Biochemist: Our target is an Hpt domain-containing protein from Parvularcula, and the site is a largely helical surface with several acidic side chains.

The target sequence is: MTDQAIDFDHLDRYVAGDAALRDEVLTIFEGQVARCLRLLNPEGPNEEWRSIAHALKGASRGIGAWTVGAYCERAEKMTGTDEDVFEVRVALKEQIQSSVDEALTAIRELRRTA

The starting binder, a nanobody, is: QVKLEESGGGLVQAGGSLRLSCAASERTAIKHDMAWFRQAPGAEREFVAVISASGGATYYADSVKGRFTISRDNAKVTVYLQMNNLKREDTAVYFCAVDQPVHYPGGATLEYYWGQGTQVTVSS

Folding the sequences together gives this model.
């Protein structure tokens, strides 16, 4: 079992070991997640919620933030007219935020020791 | 590996109350949503209630809304299910679950990890 917030072996393979490209990809990720989390609204329309969750999923999987991607995948499916969708969305946004924070901490640690 | 230990089950008359507890062996469980499920003889396991890691969001199956309350005490790494106005149809084995990521090469999935269960029997 791995508890890595970011799978750096995956990320390094993706950028072919290019540290400058890695830093650029991580910077893009930071901007994407910040924007998406501001817009991710548990009370929002289904298509808006799904679209933002989908974007977060893609951004997270791209850099190897697998836990973020997993919560986003579940969130992406949480659409419907059920009155209980709101509470589930609130719980999912909490987990997305928490796992993103762990990924951001991992990025800060990588940059501090690089 | 987190271990979940349920307690508080037993035999109770219809209309009565029970409080189930579920203690987790690892403090890491406080980072995760926790839930109660139940399984009657010959039936599939069904959802009862879930509480977010922070305790700020809860969700209940329609069949228990207004009668059951899920809560958690993260200092004790414990989740509770207060069951009031119990009915014969509430008879089941009640399972505690933690909803956590499981990593595999190239990804992760979310999976419930289950306790062993505690029997609740509601008599007339």
């Amino acid at each position: 079992m791995t508890d890595q917030a970011i799978d750096f072996d995956h990320l390094d393979r993706y950028v072919a070991g290019d540290a400058a490209l890695r830093d650029e990809v991580l910077t893009i990720f930071e901007g994407q997640v910040a924007r998406c989390l501001r817009l991710l609204n548990p009370e929002g329309p289904n298509e808006e919620w799904r679209s933002i969750a989908h974007a977060l999923k893609g951004a997270s999987r791209g850099i190897g933030a697998w836990t973020v991607g997993a919560y986003c995948e579940r969130a992406e499916k949480m659409t419907g007219t059920d009155e209980d969708v709101f509470e589930v969305r609130v719980a999912l946004k909490e987990q997305i935020q928490s796992s993103v924070d762990e990924a951001l901490t991992a990025i800060r640690e990588l940059r501090r020791t690089a | 590996q987190v271990k979940l230990e349920e307690s508080g089950g037993g035999l109770v008359q219809a209309g009565g109350s029970l409080r189930l507890s579920c203690a987790a062996s690892e403090r890491t469980a406080i980072k995760h949503d926790m839930a109660w499920f139940r399984q009657a003889p010959g039936a599939e396991r069904e959802f009862v209630a879930v509480i977010s890691a922070s305790g700020g969001a809860t969700y209940y199956a329609d069949s228990v809304k207004g009668r059951f309350t899920i809560s958690r005490d993260n200092a004790k790494v414990t989740v509770y299910l207060q069951m009031n106005n119990l009915k014969r149809e509430d008879t089941a084995v009640y399972f505690c679950a933690v909803d956590q990521p499981v990593h595999y090469p190239g990804g992760a999935t979310l999976e419930y990890y289950w306790g062993q269960g505690t029997q609740v029997t509601v008599s007339s």

Structural biologist: All structures and binding outcomes here are computed, with nothing measured experimentally. Numbering is sequential along each chain. Mutated residues are always the binder's, and the partners they touch are the target's.

Biochemist: The first trial is Ala108Trp/Leu110Glu, in CDR3. Ala108 rests on the target's Trp66, and Leu110 on Ala70, Tyr71 and Arg74. Is this likely to harm binding?

Structural biologist: Yes, likely very harmful. No reliable pose emerges. Tryptophan may be too bulky, or glutamate too polar for leucine's patch.

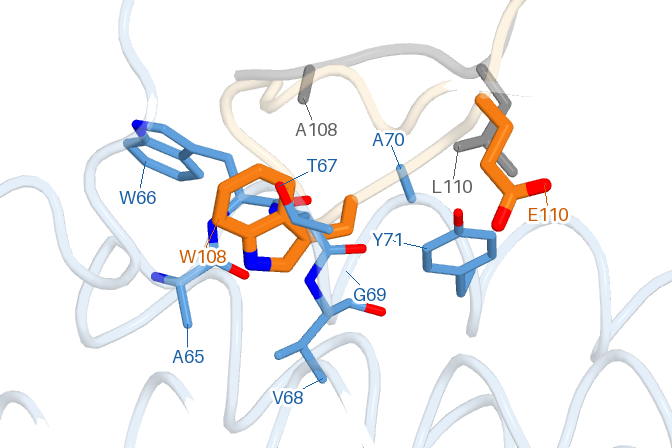
Ala108Trp/Leu110Glu overlaid on the earlier pose near Trp66 and Tyr71, with old side chains gray, new ones orange and target residues blue. Dashes in these pictures mark polar contacts in a single prediction; the text follows the consensus of the predictions, so the two can differ.

Biochemist: Ala57 in CDR2 lies against Val90, and Pro101 in CDR3 against Thr67. Does Ala57Ser/Pro101Val cost us any binding?

Structural biologist: Yes, a great deal is predicted lost. The placement becomes uncertain, perhaps because serine suits a nonpolar contact poorly or the loop needs proline's rigidity.

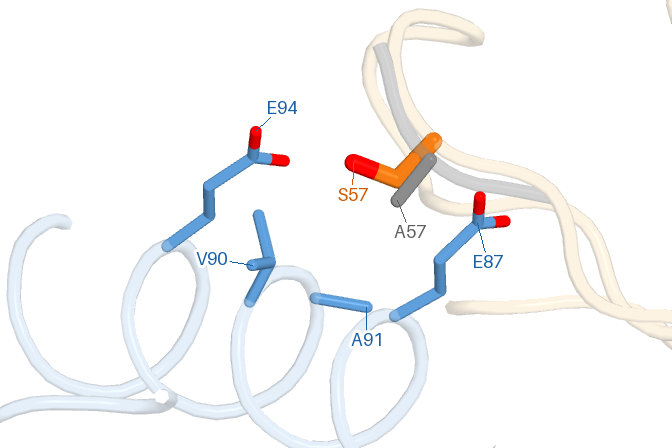
Ala57Ser near Val90 and Ala91.

Biochemist: Ser52 in CDR2 touches Ala91 and hydrogen-bonds to Glu94. How does Ser52Ala alter the interaction?

Structural biologist: It is sharply diminished in the prediction, with no dependable pose. Only a hydroxyl is removed, so that group probably matters, whether for contact or for loop shape.

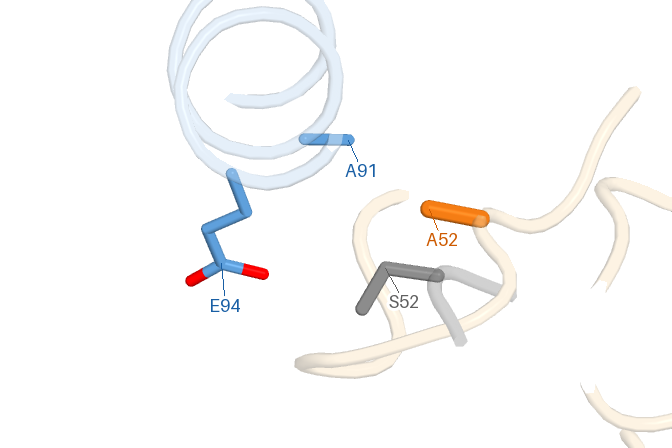
Ser52Ala beside Ala91 and Glu94.

Biochemist: Thr109 in CDR3 only grazes Ala70. Can you tell me whether Thr109Asp damages the interface?

Structural biologist: Yes, binding likely suffers badly, and the complex is no longer well defined. So faint a contact doesn't explain that, though added negative charge may be unwelcome.

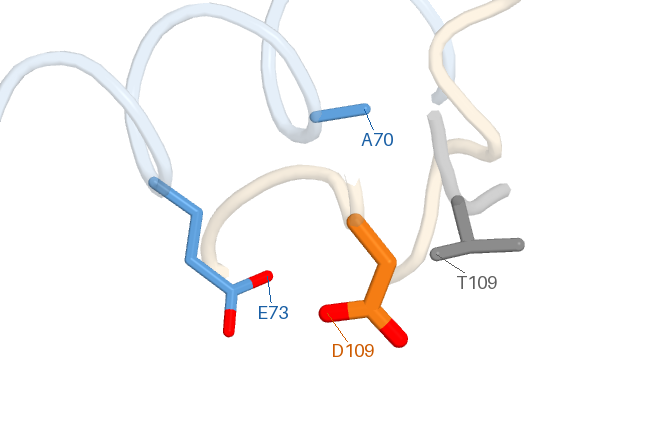
Thr109Asp overlaid on the earlier pose near Ala70 and Glu73.

Biochemist: Back to Ser52, at Ala91 and Glu94, along with CDR3's His103, which touches Thr2 and Trp66 and hydrogen-bonds to Thr67. True or false: Ser52Leu/His103Asn should bind less tightly than the best design so far.

Structural biologist: True, far less tightly by prediction, with no trustworthy pose. Losing the hydroxyl again could suffice, but histidine's ring goes too.

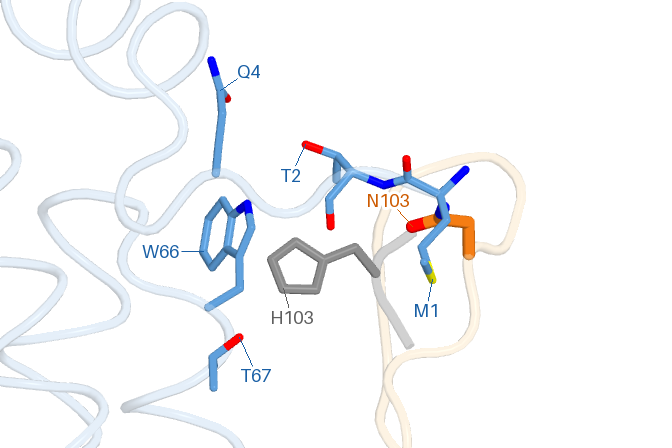
His103Asn overlaid on the earlier pose near Thr2, Trp66 and Thr67.

Biochemist: His32 in CDR1 brushes Tyr71 and Gln95, while Gly56 in CDR2 scarcely reaches Glu94. Is His32Tyr/Gly56Arg an upgrade?

Structural biologist: Yes, a predicted upgrade, and we carry both forward. Arg56 forms a salt bridge with Glu94, while Tyr32 stays peripheral. The binder's Tyr59 gains Glu87, and its His103 leaves Trp66. The charge pair is a plausible cause, though neither mutation is tried alone.

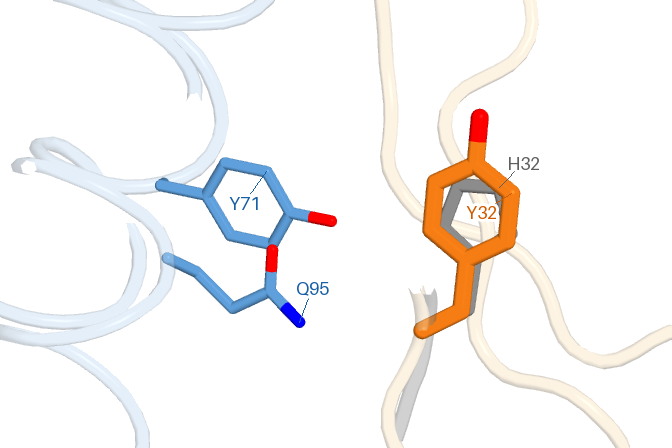
His32Tyr beside Tyr71 and Gln95.

Biochemist: Lys31 in CDR1 makes a salt bridge with Glu102 and a backbone hydrogen bond to Gln95. Is Lys31Ser likely to be harmful?

Structural biologist: Yes, likely severely so. Serine keeps the backbone bond but loses the salt bridge, suggesting that the charge matters. CDR2 also shifts: Thr58 and Tyr59 release the target's Glu87, and Tyr59 meets Asp84.

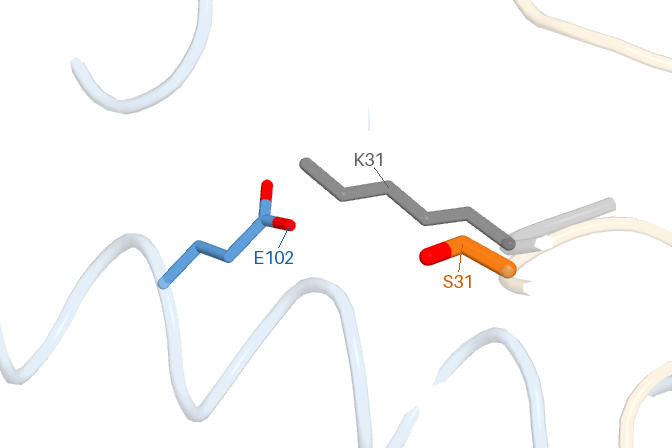
Lys31Ser near Glu102.

Biochemist: Gly106 and Gly107 in CDR3 both skim Trp66. Does Gly106Phe/Gly107Lys cost us anything?

Structural biologist: Yes, predicted binding falls steeply, and no clear pose remains. The loop may need glycine's flexibility, or lack room for large side chains.

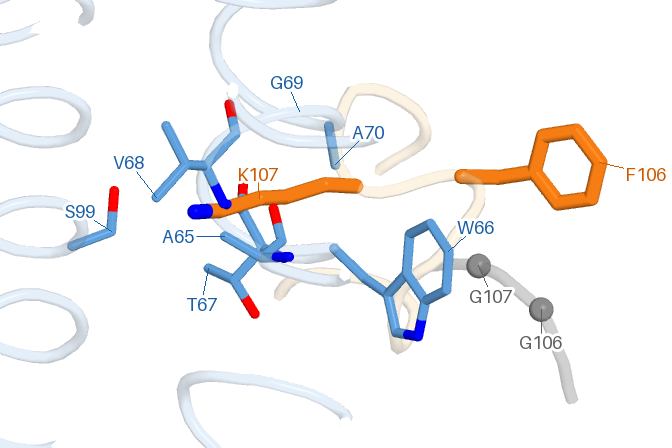
Gly106Phe/Gly107Lys overlaid on the earlier pose near Trp66 and Thr67.

Biochemist: Ala57 now sits against Val90 and Ala91, and Pro101 still against Thr67. How does Ala57Lys/Pro101Ser alter the interaction?

Structural biologist: It is greatly diminished in the model, which finds no convincing placement. Again a small nonpolar residue and the proline go together, so either could be responsible.

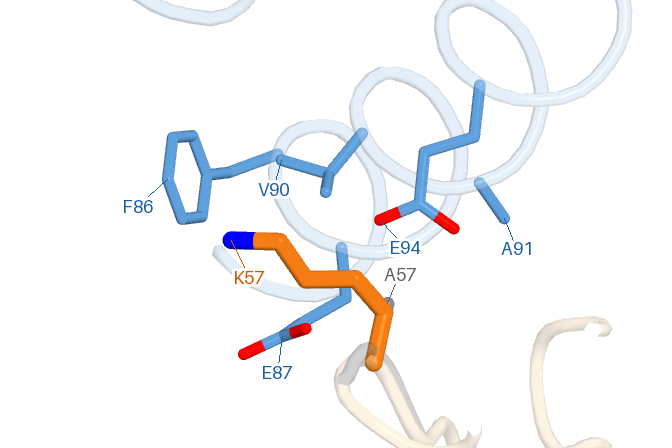
Ala57Lys overlaid on the earlier pose near Glu87, Val90 and Ala91.

Biochemist: Arg56 pairs with Glu94, while His103 touches Asp3 and hydrogen-bonds to Thr67. Would Arg56Asp/His103Lys damage the interface?

Structural biologist: Yes, binding likely suffers. Lys103 trades the Thr67 bond for a salt bridge with Asp3 and a hydrogen bond to Gln4's backbone. Asp56, however, puts negative charge near Glu94, and that repulsion may outweigh any gain.

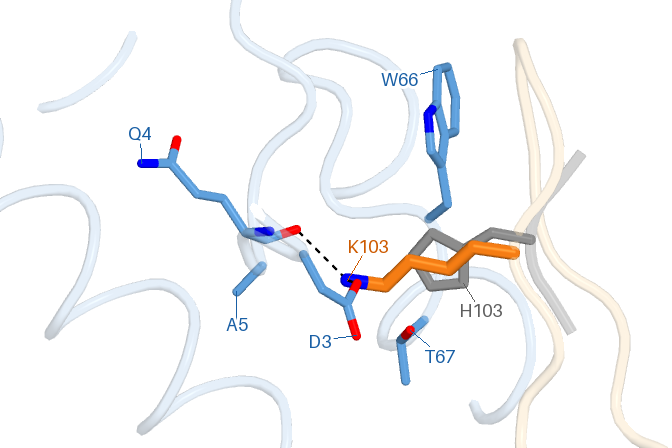
His103Lys near Asp3, Gln4 and Thr67.

Biochemist: Tyr32 lightly touches Tyr71 and Gln95, and Tyr59 in CDR2 leans on Glu87 and Val88. True or false: Tyr32Asn/Tyr59Ser should bind less tightly than the best design so far.

Structural biologist: True, the prediction is much weaker, and the pose is unresolved. Small polar replacements may remove useful packing, more obviously at position 59.

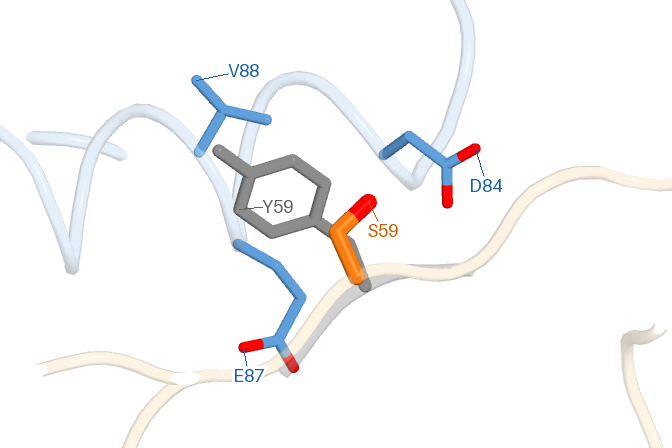
Tyr59Ser overlaid on the earlier pose near Asp84, Glu87 and Val88.

Biochemist: Is Gly106Trp alone, at the glycine skimming Trp66, an upgrade?

Structural biologist: No, it's a large predicted downgrade, with no credible pose. This isolates position 106, where a big ring probably crowds or reshapes the loop.

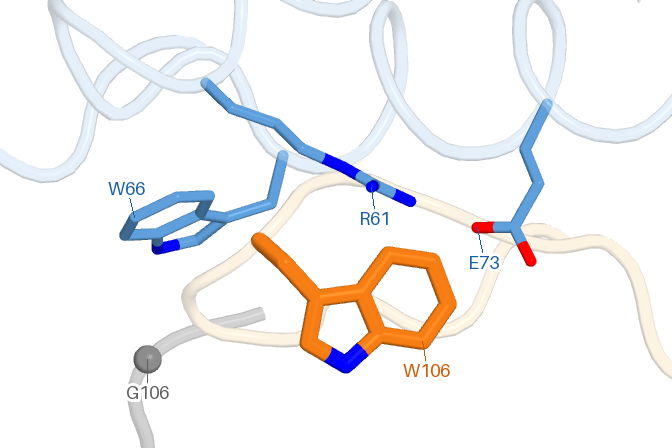
Gly106Trp overlaid on the earlier pose near Arg61, Trp66 and Glu73.

Biochemist: Ser52 contacts Ala91 and Glu94, and Tyr59 contacts Glu87 and Val88. Is Ser52Asp/Tyr59Ser likely to be harmful?

Structural biologist: Yes, likely very harmful. Asp52 brings like charge near Glu94, and Ser59 makes no lasting contact. The binder's Ala57 loses Val90, and its Thr58 loses the backbone bond to Glu87. Repulsion and lost packing together may loosen CDR2.

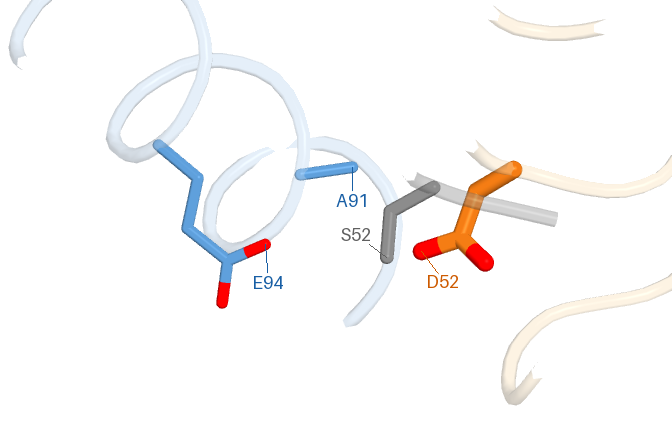
Ser52Asp beside Ala91 and Glu94.

Biochemist: Asp99 in CDR3 forms a salt bridge with Arg74. Does Asp99Leu cost us anything?

Structural biologist: No, it gains predicted binding, and we keep it. Leu99 only brushes Tyr71 and Arg74, and the binder's Ser52 loses its bond to Glu94, so the contacts don't explain the gain. Perhaps burying aspartate costs more than its salt bridge repays.

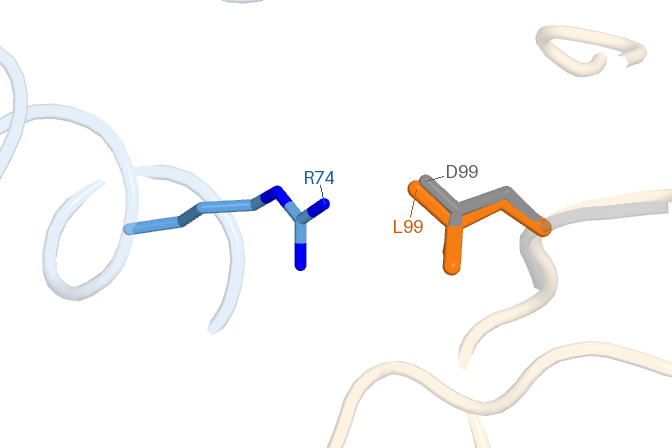
Asp99Leu beside Arg74.

Biochemist: Tyr32 grazes Tyr71 and Gln95, and Ser54 in CDR2 hydrogen-bonds to Glu94. How does Tyr32Leu/Ser54Arg alter the interaction?

Structural biologist: The modelled interaction is greatly diminished. Leu32 keeps the light contacts, but Arg54 hardly reaches Glu94, against which the binder's Arg56 now packs. Losing serine's short hydrogen bond may be the cause, though losing the ring at 32 could contribute.

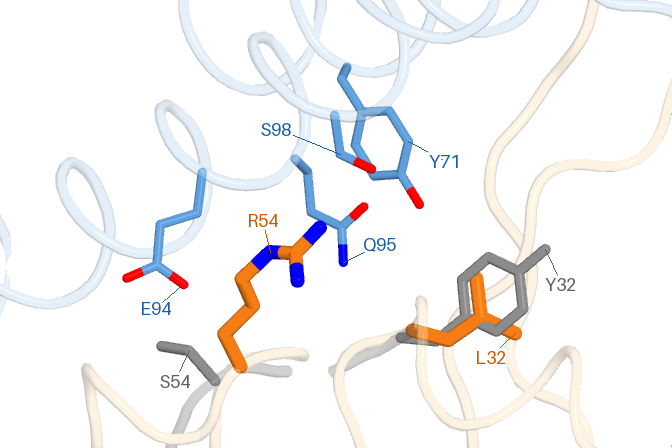
Tyr32Leu/Ser54Arg near Tyr71, Glu94 and Gln95.

Biochemist: Take Ser54 again, bonded to Glu94, with Tyr59, now against Asp84, Glu87 and Val88. Does Ser54Trp/Tyr59Asn damage the interface?

Structural biologist: Yes, binding likely suffers. Trp54 lies on Glu94 and Gln95, while Asn59 just brushes Asp84. The binder's Asp33 switches from Gln95 to Arg74, and its Ser52 and Ala57 lose Ala91 and Val90. New contacts from its Ala53 and Arg56 apparently don't compensate.

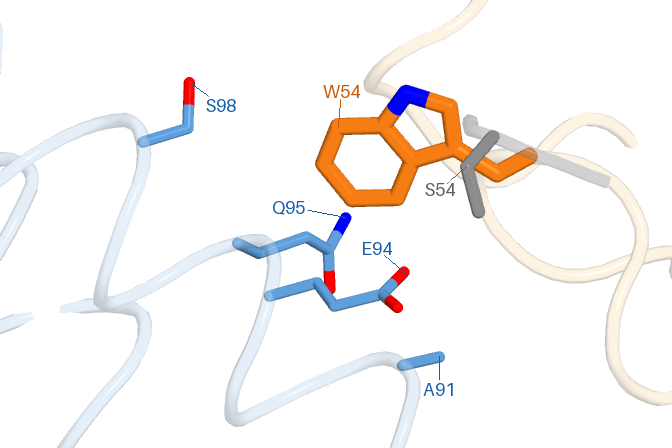
Ser54Trp near Glu94 and Gln95.

Biochemist: Asp33 in CDR1 hydrogen-bonds to Gln95, and Leu99 skims Tyr71 and Arg74. True or false: Asp33Asn/Leu99Ile should bind less tightly than the best design so far.

Structural biologist: True, far less tightly in the prediction, with no settled pose. Both look conservative, but the lost charge or isoleucine's branching near the backbone could matter.

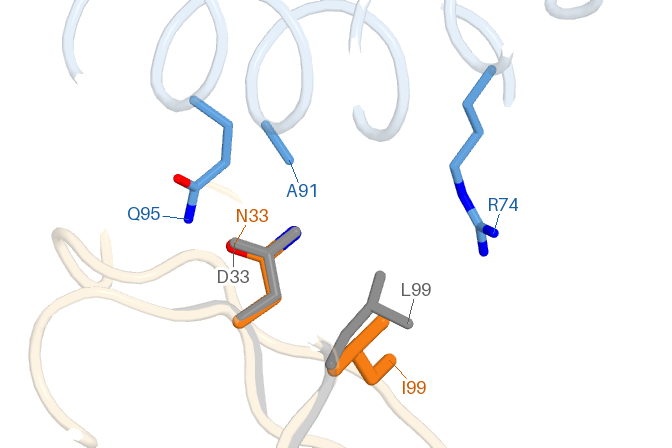
Asp33Asn/Leu99Ile overlaid on the earlier pose near Arg74 and Gln95.

Biochemist: Ala57 rests on Val90, and Gly107 grazes Trp66. Is Ala57Glu/Gly107Pro an upgrade?

Structural biologist: No, it's a steep predicted downgrade, leaving the placement uncertain. Glutamate may clash with nearby target acids, and proline may overconstrain CDR3.

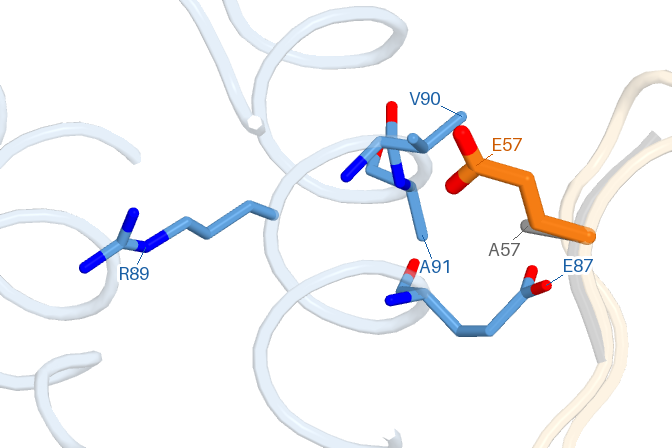
Ala57Glu overlaid on the earlier pose near Glu87 and Val90.

Biochemist: Tyr59 touches Asp84, Glu87 and Val88, while Gln100 in CDR3 has no consistent partner. Is Tyr59Val/Gln100Met likely to be harmful?

Structural biologist: No, likely beneficial, and both are kept. Val59 retains Asp84 and Glu87 but not Val88, and Met100 still has no regular partner. Valine may preserve packing that serine and asparagine cannot, but the contacts don't explain the gain or say which mutation provides it.

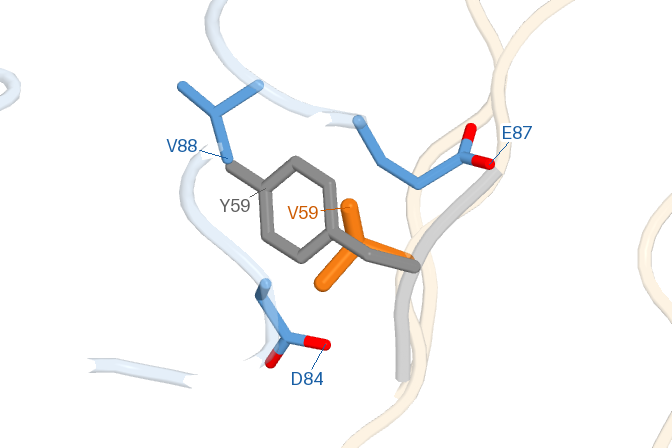
Tyr59Val near Asp84, Glu87 and Val88.

Biochemist: Which design is best overall?

Structural biologist: That one, carrying His32Tyr/Gly56Arg/Tyr59Val/Asp99Leu/Gln100Met. It is predicted to bind far better than the start, with a confidently modelled interface.

Its sequence is: QVKLEESGGGLVQAGGSLRLSCAASERTAIKYDMAWFRQAPGAEREFVAVISASGRATVYADSVKGRFTISRDNAKVTVYLQMNNLKREDTAVYFCAVLMPVHYPGGATLEYYWGQGTQVTVSS

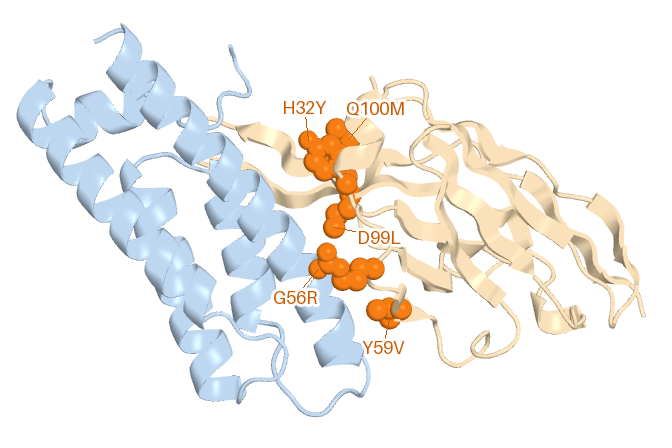
The final complex, with the target pale blue, the binder pale orange and side chains that differ from the start as orange spheres.

Biochemist: So what does this target want from a binder?

Structural biologist: The predictions favor positive binder residues facing the target's acids: Lys31 at Glu102, Arg56 at Glu94, and framework Lys65 at Glu83 and Asp84, although position 65 is never varied. They favor serine at 52 and 54, with Ser54 bonding to Glu94 and Asp33 to Gln95. Compact nonpolar side chains suit 57 and 59, against the target's Val90 and Glu87.

In CDR3, they favor leucine over aspartate at 99, and keeping Pro101 and His103 on Thr67, Ala108 on Trp66, and Leu110 on Ala70, Tyr71 and Arg74. They disfavor acids at 52, 56, 57, 109 and 110, bulk at 54 and 106 to 108, and small polar residues at 59. Much of this rests on paired mutations; the clearest single-residue lessons are to keep Lys31, Ser52, Gly106 and Thr109, and to choose Leu99.